The target is a DUF2513 domain-containing protein from Neisseria, and the sequence used here may represent just one domain of it. Its binding site is largely helical, with aromatic and aliphatic side chains interspersed with polar and charged ones.

Target sequence: MKRGWDLIREILTALEEADGTDVRLMAKDFPDWPSESVSYHLWLLIQSGLIVGRCNHDMPRKGFQCYGVCMTWTGQEFLAAVRSDTAWKKIKTLLKNKAVDLSYESIKSAALEALKSSF

The starting design is an 80-residue minibinder with two helices: NSSSSSLGGFKGMSKEEILEIAKLIFGLLQMENIDELGEVHDDMMNSDDEEEMERRLDKARAKFKKDVKKLKKLVKKALQ

In silico complex, binder last:
């Protein structure tokens, strides 16, 4: 099942907005998305340590359901990172000047090299 | 110690610029971790071997923690 980055941002944003309430976000709370896809992404977010939540099974399968309660600190940092256009634009500019392909690995390598060359 | 010619393009970055690049790398590492966890799911969705799935999930999470630790060391050096 493909990772939907728009759905990941939507889930994290919904948990951010629900701060201070008794919240259990689940598939029914995201009706514009297939229920199975929402449950899969909630599982991914739990497994990656970005949210606190629970699933009715240890592995995704038919009838799989999860709910999210809140973001972890790591989740808040990730949401901030994926919302920022400034760092992304800077790296794209560096890669554009080098005529390098804009693959994920090229961007990561260029950013790591920038840090290593700063000291 | 690197020569000045090898570092000329990135020398003199402000602390703010270093932290913004670090934030980007952290986001990319986290996206990579999410992708790896999804690959474990895709590879094992029809498997009954729960121990192997748990082992692969743990390996992916450990790799992320190691990569973040490396990033923190680089950022600390860059900010000195």
């Amino acid at each position: 099942m493909k990772r939907g980055w728009d759905l990941i941002r939507e889930i994290l944003t919904a948990l951010e907005e629900a701060d201070g309430t008794d919240v259990r976000l689940m598939a029914k709370d995201f009706p514009d998305w297939p229920s199975e896809s929402v449950s899969y992404h909630l599982w991914l977010l739990i497994q990656s340590g970005l949210i606190v939540g629970r699933c009715n099974h240890d592995m995704p399968r038919k009838g799989f359901q999860c709910y999210g309660v809140c973001m972890t600190w790591t989740g808040q940092e990730f949401l901030a990172a994926v919302r920022s256009d400034t760092a992304w634009k800077k790296i794209k500019t560096l890669l554009k000047n080098k005529a390098v392909d804009l693959s994920y690995e090229s961007i990561k390598s260029a950013a790591l090299e920038a840090l290593k060359s700063s000291f | 110690n690197s020569s000045s010619s090898s570092l000329g393009g990135f020398k003199g970055m402000s602390k703010e610029e270093i932290l913004e690049i670090a934030k980007l790398i952290f986001g990319l590492l986290q996206m990579e971790n999410i992708d790896e966890l999804g690959e474990v799911h895709d590879d094992m969705m029809n498997s009954d071997d729960e121990e192997e799935m748990e082992r692969r999930l743990d390996k992916a999470r450990a790799k992320f923690k190691k990569d973040v630790k490396k990033l923190k060391k680089l950022v600390k050096k860059a900010l000195q």

Every statement about binding here rests on computation rather than experiment, as does every structure.

The binder's first helix supplies most of the starting contacts, reaching target residues that include Arg3, Trp5, Phe78, Ile91 and Ala111. Its second helix meets the target's Trp43, Gln47, Met59 and C-terminal end. Each step mutates the parent sequence, meaning the best design so far, and is judged against it.

The first step changes the binder's leucine 28 to isoleucine and alanine 78 to phenylalanine. Leu28, in the first helix, rests against target Trp88, Ile107 and Lys108, while Ala78, in the second, meets target Phe119. The variant ranks about the same, so the parent stays. The binder shifts, Ile28 only grazes target Ile91, and the new phenylalanine finds no lasting partner. The original contacts therefore seem dispensable.

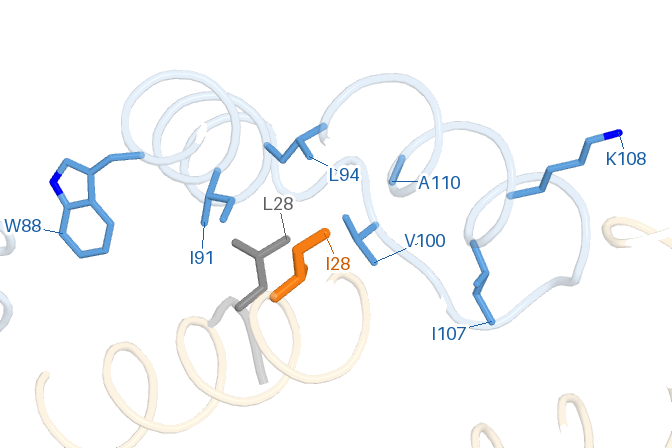
Leucine 28 to isoleucine, with the old side chain in gray, the new one in orange, and target residues including Trp88, Ile91 and Ile107 in blue. Only one of the repeated predictions is pictured each time, with dashes for its possible hydrogen bonds; some don't hold up in repeat predictions, and the text doesn't count them.

Next comes methionine 44 to threonine, at a first-helix position that just brushes target Met59. Predicted binding is essentially unchanged, and the mutation is not kept. Threonine makes similarly faint contact, suggesting that this peripheral position contributes little.

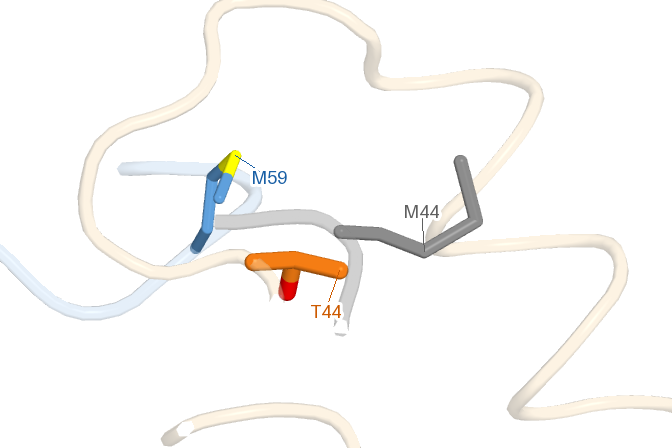
Methionine 44 to threonine, beside target Met59.

Glutamate 32 to methionine replaces a first-helix residue that forms a salt bridge with target Lys108 but also lies near the negative charge of target Glu105. This mutation is predicted to boost binding and enters the parent sequence. In a shifted pose, Met32 lies against target Ile107 and Lys108, and binder Leu28 gains contact with target Ile91. Relief of charge repulsion and added nonpolar contact may outweigh the lost salt bridge in this sequence context.

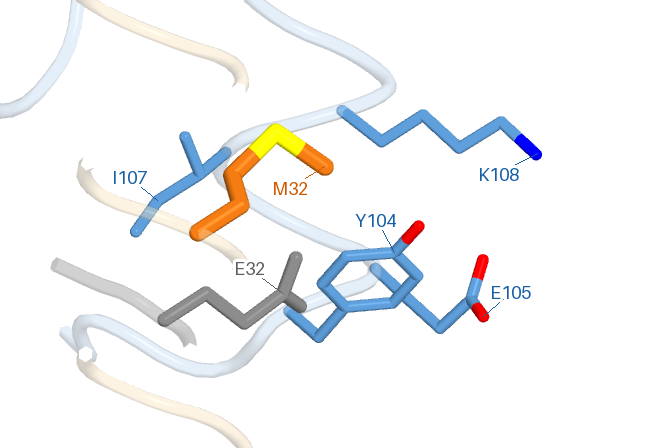
Glutamate 32 to methionine, with target Tyr104, Glu105, Ile107 and Lys108.

The following step combines glycine 38 to leucine with methionine 53 to tryptophan. Gly38, in the first helix, lightly contacts target Arg3, Tyr40 and Leu44; Met53, in the second, sits on target Trp43 and Met59. The pair ranks far worse and is discarded. Leu38 now meets target Gly4, Trp5, His41 and Leu44, and Trp53 meets target Tyr40 and Pro60. However, the binder moves, and its Leu37 loses target Gln47 and Ser48. The added bulk probably disturbs a close fit, though either mutation could be responsible.

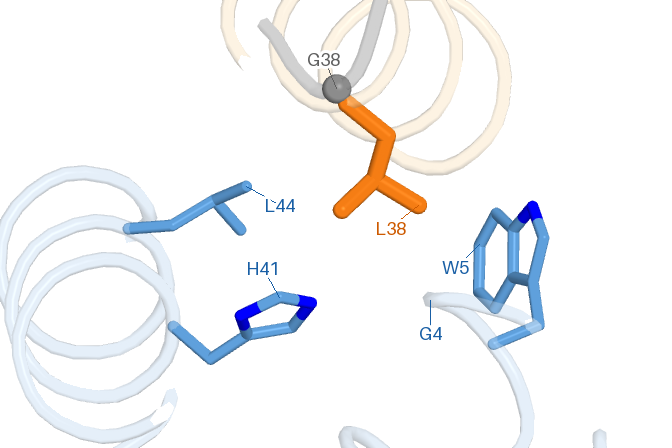
Glycine 38 to leucine, with the old binder overlaid on the new pose near target Gly4, Trp5, His41 and Leu44.

Asparagine 33 to arginine is tried alongside leucine 74 to methionine. Both original residues make only glancing contact, Asn33 from the first helix with target Ser48, and Leu74 from the second with target Leu115. Together the mutations are predicted to diminish binding, so neither is kept. Arg33 hydrogen-bonds to the backbone of target Ser48, and Met74 reaches target Lys108. These apparent gains do not explain the decline.

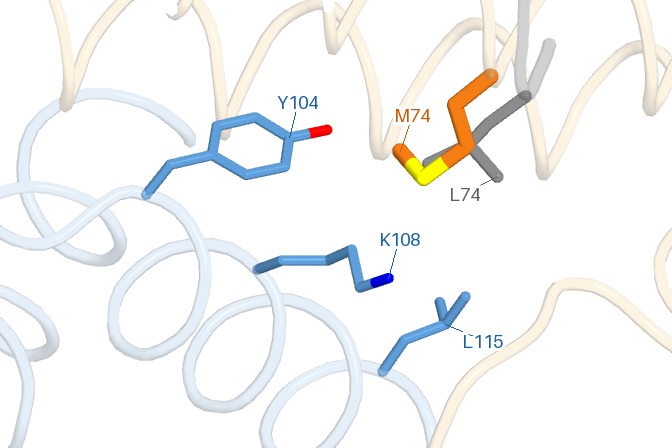
Leucine 74 to methionine, with target Tyr104, Lys108 and Leu115.

Aspartate 42 to glutamate lengthens a first-helix side chain that hydrogen-bonds to the backbone of target Met1 and forms a salt bridge with target Arg3. The result ranks worse, and aspartate stays. Glu42 retains the salt bridge but loses the hydrogen bond. Since the charge is the same, the shorter side chain probably offers better geometry.

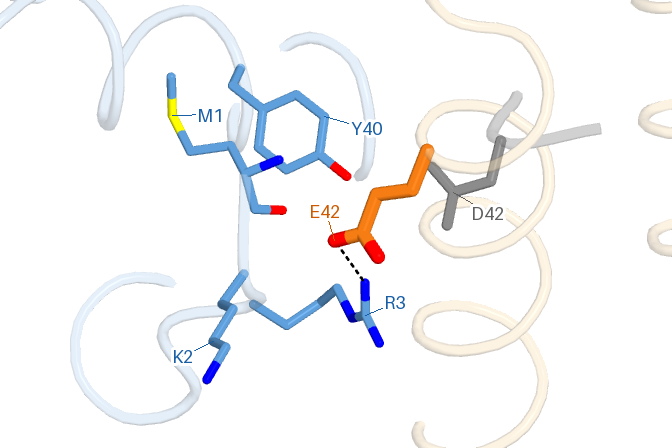
Aspartate 42 to glutamate, near target Met1, Lys2, Arg3 and Tyr40.

Another step makes two mutations, glycine 8 to isoleucine and glycine 38 to valine. Gly8 lies in a binder loop with no consistent target contact, whereas Gly38 skims target Arg3, Tyr40 and Leu44. The combination is predicted to diminish binding sharply and is dropped. Ile8 hardly reaches target Leu115. Val38 presses on target Arg3 and Leu44, while binder Ile34 loses target Leu44 and Leu50. Both larger residues at position 38 thus accompany steep declines, which suggests limited room, although neither is tested alone.

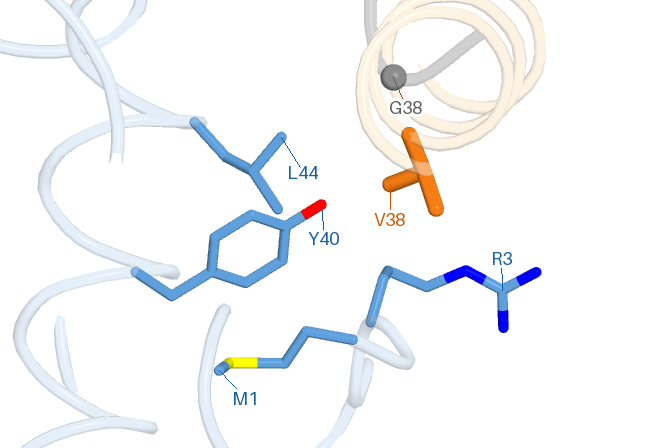
Glycine 38 to valine, with target Met1, Arg3, Tyr40 and Leu44.

Glycine 27 to alanine is paired with glutamate 50 to leucine. In the first helix, Gly27 makes slight contact with target Phe78 and Ala81; in the second, Glu50 sits near the similarly charged target Asp58. This variant ranks better, and both mutations join the parent sequence. Ala27 sets its methyl group against target Phe78, and binder Leu50 contacts target Met59. Filling a small gap and removing a repulsion are both plausible benefits, but this step cannot separate them.

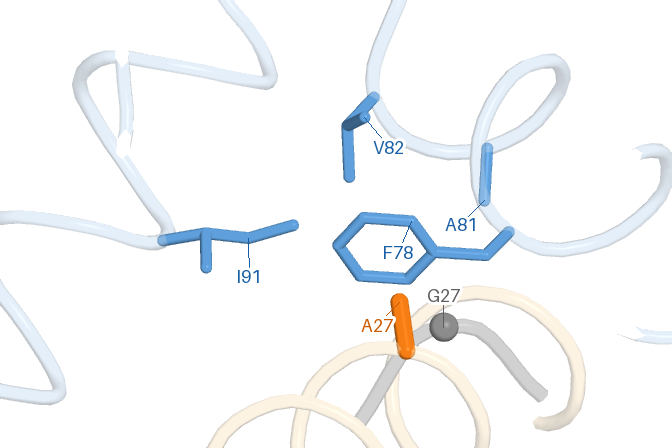
Glycine 27 to alanine, among target Phe78, Ala81, Val82 and Ile91.

In the binder's second helix, leucine 57 to phenylalanine comes with leucine 71 to proline. These leucines lean on target Trp43 and Tyr104, respectively. The design ranks far worse, leaving the parent in place. It cannot be reliably positioned on the target, so its contacts are unknown. Proline lacks the backbone hydrogen-bond donor that a helix uses and may disrupt the fold, although the larger phenylalanine could also contribute.

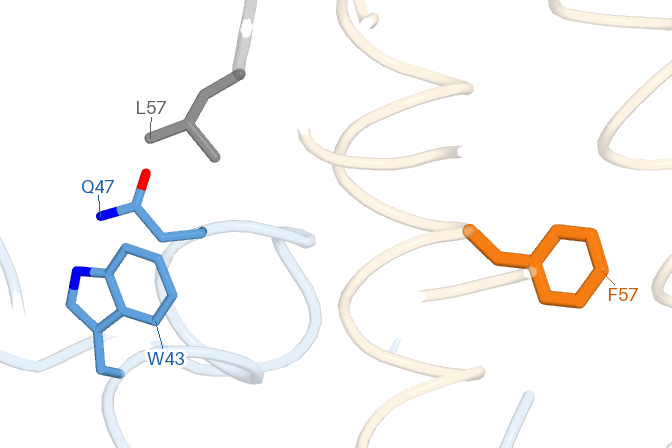
Leucine 57 to phenylalanine, with the variant overlaid on the parent's pose near target Trp43 and Gln47.

Back in the first helix, the next mutations are alanine 27 to glutamate and leucine 29 to alanine. Ala27 contacts target Phe78, and Leu29 grazes target Ile107. The pair is predicted to diminish binding greatly and is set aside. Glu27 lies against target Phe78 and Ala81, Ala29 has no stable contact, and the shifted binder loses the salt bridge from its Glu39 to target Arg3. Placing a charge against a nonpolar surface is a likely cost, but shortening Leu29 may matter too.

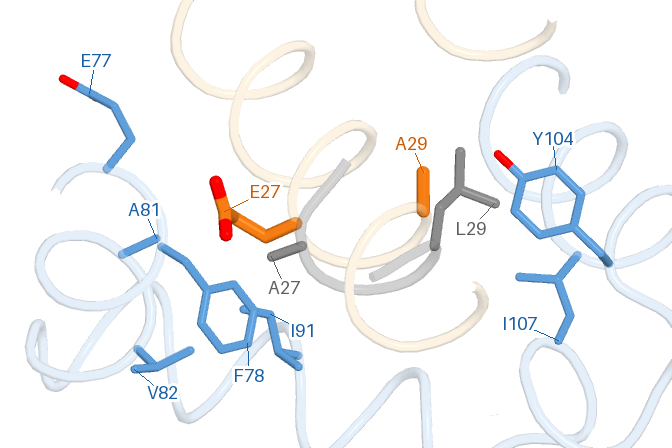
Alanine 27 to glutamate and leucine 29 to alanine, with target residues including Phe78, Ala81 and Ile107.

Leucine 24 to glutamate is then combined with alanine 78 to leucine. Leu24, in the first helix, nestles against target Ile91, while binder Ala78 now has no regular partner. This variant ranks far worse and is not carried forward. No dependable bound arrangement emerges. The likelier cause is the charge introduced at a hydrophobic contact, though the two effects are not isolated.

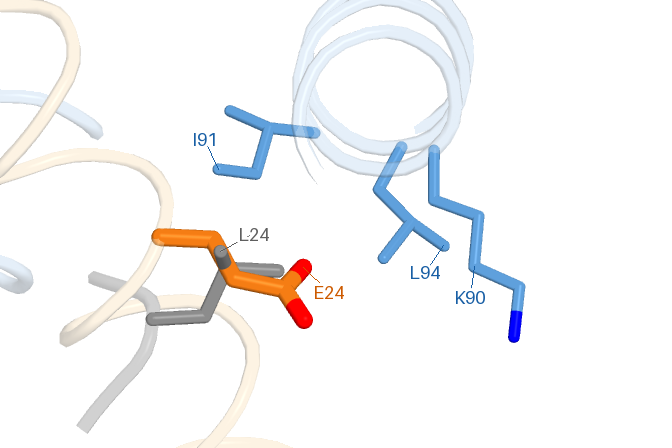
Leucine 24 to glutamate, near target Lys90, Ile91 and Leu94.

Glutamine 30 to methionine alters a first-helix residue lying against target Leu50 and Phe78. The mutation is predicted to boost binding, and the parent sequence takes it up. Met30 keeps both partners, and binder Ile21 gains contact with target Ala111. Methionine has a similar reach to glutamine without the polar amide, so it probably pays a smaller price for shedding water beside these nonpolar residues.

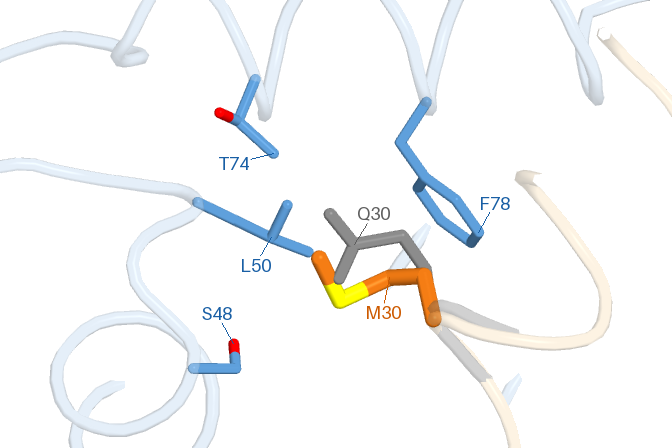
Glutamine 30 to methionine, with target Ser48, Leu50, Thr74 and Phe78.

Alanine 27 to glycine and methionine 32 to glutamate together restore two starting residues. In the parent, Ala27 touches target Phe78, and Met32 touches target Leu102 and Ile107. The ranking hardly moves, so the parent is retained. Gly27 makes only faint contact, and Glu32 again pairs with target Lys108 near target Glu105. The pose shifts, adding a salt bridge from binder Glu17 to target Lys90 and a hydrogen bond from binder Glu20 to target Ser84. These may compensate, and neither Ala27 nor Met32 appears essential in this background.

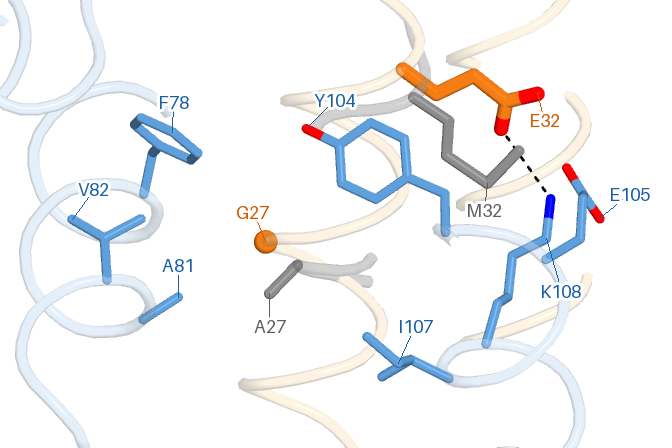
Methionine 32 to glutamate and alanine 27 to glycine, with target residues including Phe78, Glu105 and Lys108.

Methionine 32 to glutamine changes the same binder contact with target Leu102 and Ile107, this time alone. Predicted binding holds level, and methionine stays. Gln32 rests on target Leu102 and hydrogen-bonds to its backbone, apparently a fair exchange for some hydrophobic contact.

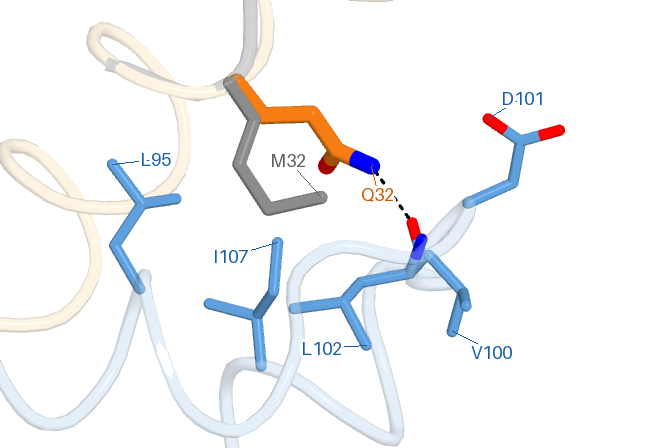
Methionine 32 to glutamine, near target Leu95, Leu102 and Ile107.

Leucine 37 to phenylalanine enlarges a first-helix residue that sits over target Gln47 and Ser48. It ranks on a par with the parent and is not adopted. Phe37 keeps those partners, and binder Met44 and Met45 gain contacts along the target's Met59 to Arg61. Losses elsewhere, including the salt bridge from binder Asp42 to target Arg3, may cancel the gains.

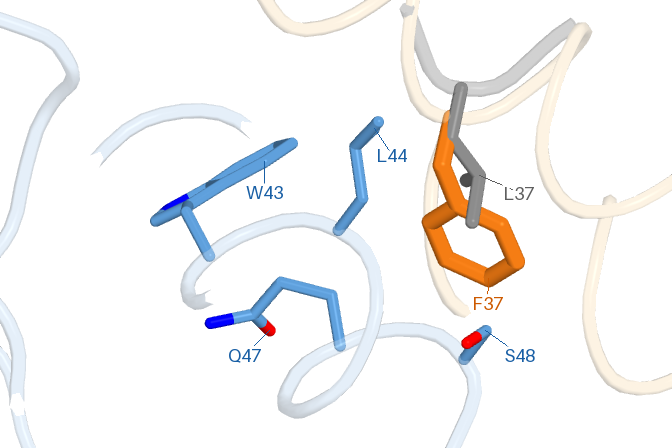
Leucine 37 to phenylalanine, with target Trp43, Leu44, Gln47 and Ser48.

Aspartate 42 to glycine changes a binder residue that, in the parent, still pairs with target Arg3. The variant ranks far worse, so aspartate remains. Gly42 makes no sustained contact, the pose shifts, and binder Ile21 loses target Ala111, Leu112 and Leu115. Because the Phe37 variant loses the same salt bridge without a net penalty, glycine's tendency to loosen helices may also contribute.

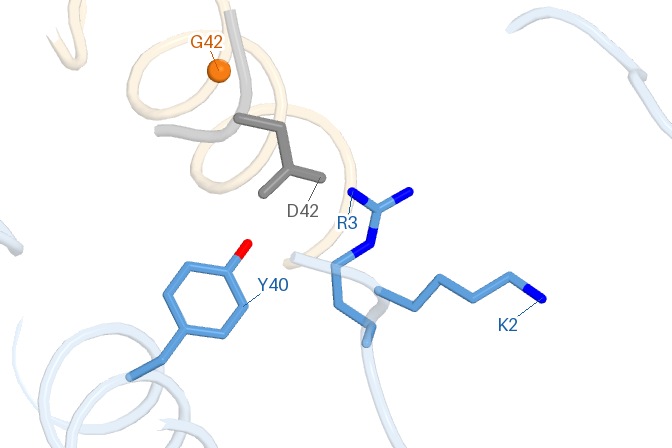
Aspartate 42 to glycine, beside target Lys2, Arg3 and Tyr40.

The best design overall carries glycine 27 to alanine, glutamine 30 to methionine, glutamate 32 to methionine and glutamate 50 to leucine. It ranks far better than the starting design, and its interface is predicted with confidence.

Final sequence: NSSSSSLGGFKGMSKEEILEIAKLIFALLMMMNIDELGEVHDDMMNSDDLEEMERRLDKARAKFKKDVKKLKKLVKKALQ

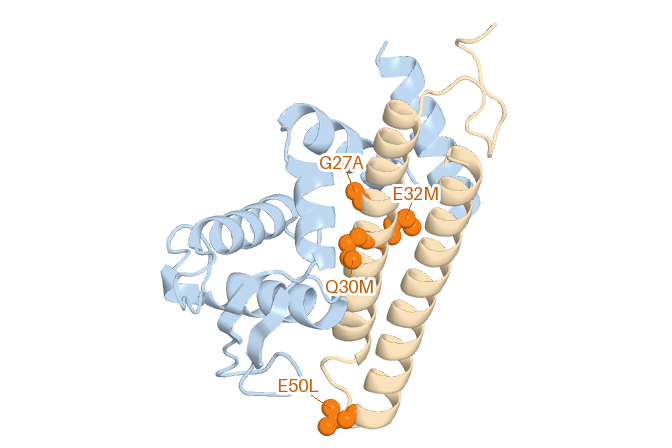
The whole final complex, with the target in pale blue, the binder in pale orange and the side chains that differ from the start as orange spheres.

Against this target, the predictions favor a first helix with a broad hydrophobic surface. Binder Ile21, Leu24, Ile25 and Leu28 cover the region around target Ile91, Ile107 and Ala111. Binder Phe26, Ala27, Met30 and Met31 surround target Phe78, and binder Ile34 meets target Trp5 and Leu44. Methionine is preferred over glutamine at position 30, and a small residue suits position 27. Position 32 is more permissive: methionine helps when first introduced, but glutamine matches it later, as does glutamate paired with Gly27. Position 37 accepts leucine or phenylalanine.

Near target Arg3, the modelled interface uses the binder's acidic Asp35, Glu39 and Asp42, with aspartate favored over both glutamate and glycine at position 42. The second helix adds nonpolar Leu50, Met53 and Leu57 against the patch formed by target Trp43 and Met59.

On the less certain evidence of paired mutations, the predictions also favor keeping glycine at binder position 38, and avoiding negative charge at positions 24 and 27 and proline in the second helix. Extra contacts alone do not ensure a better ranking; the predicted gains come with nonpolar side chains of modest size placed against nonpolar parts of the target.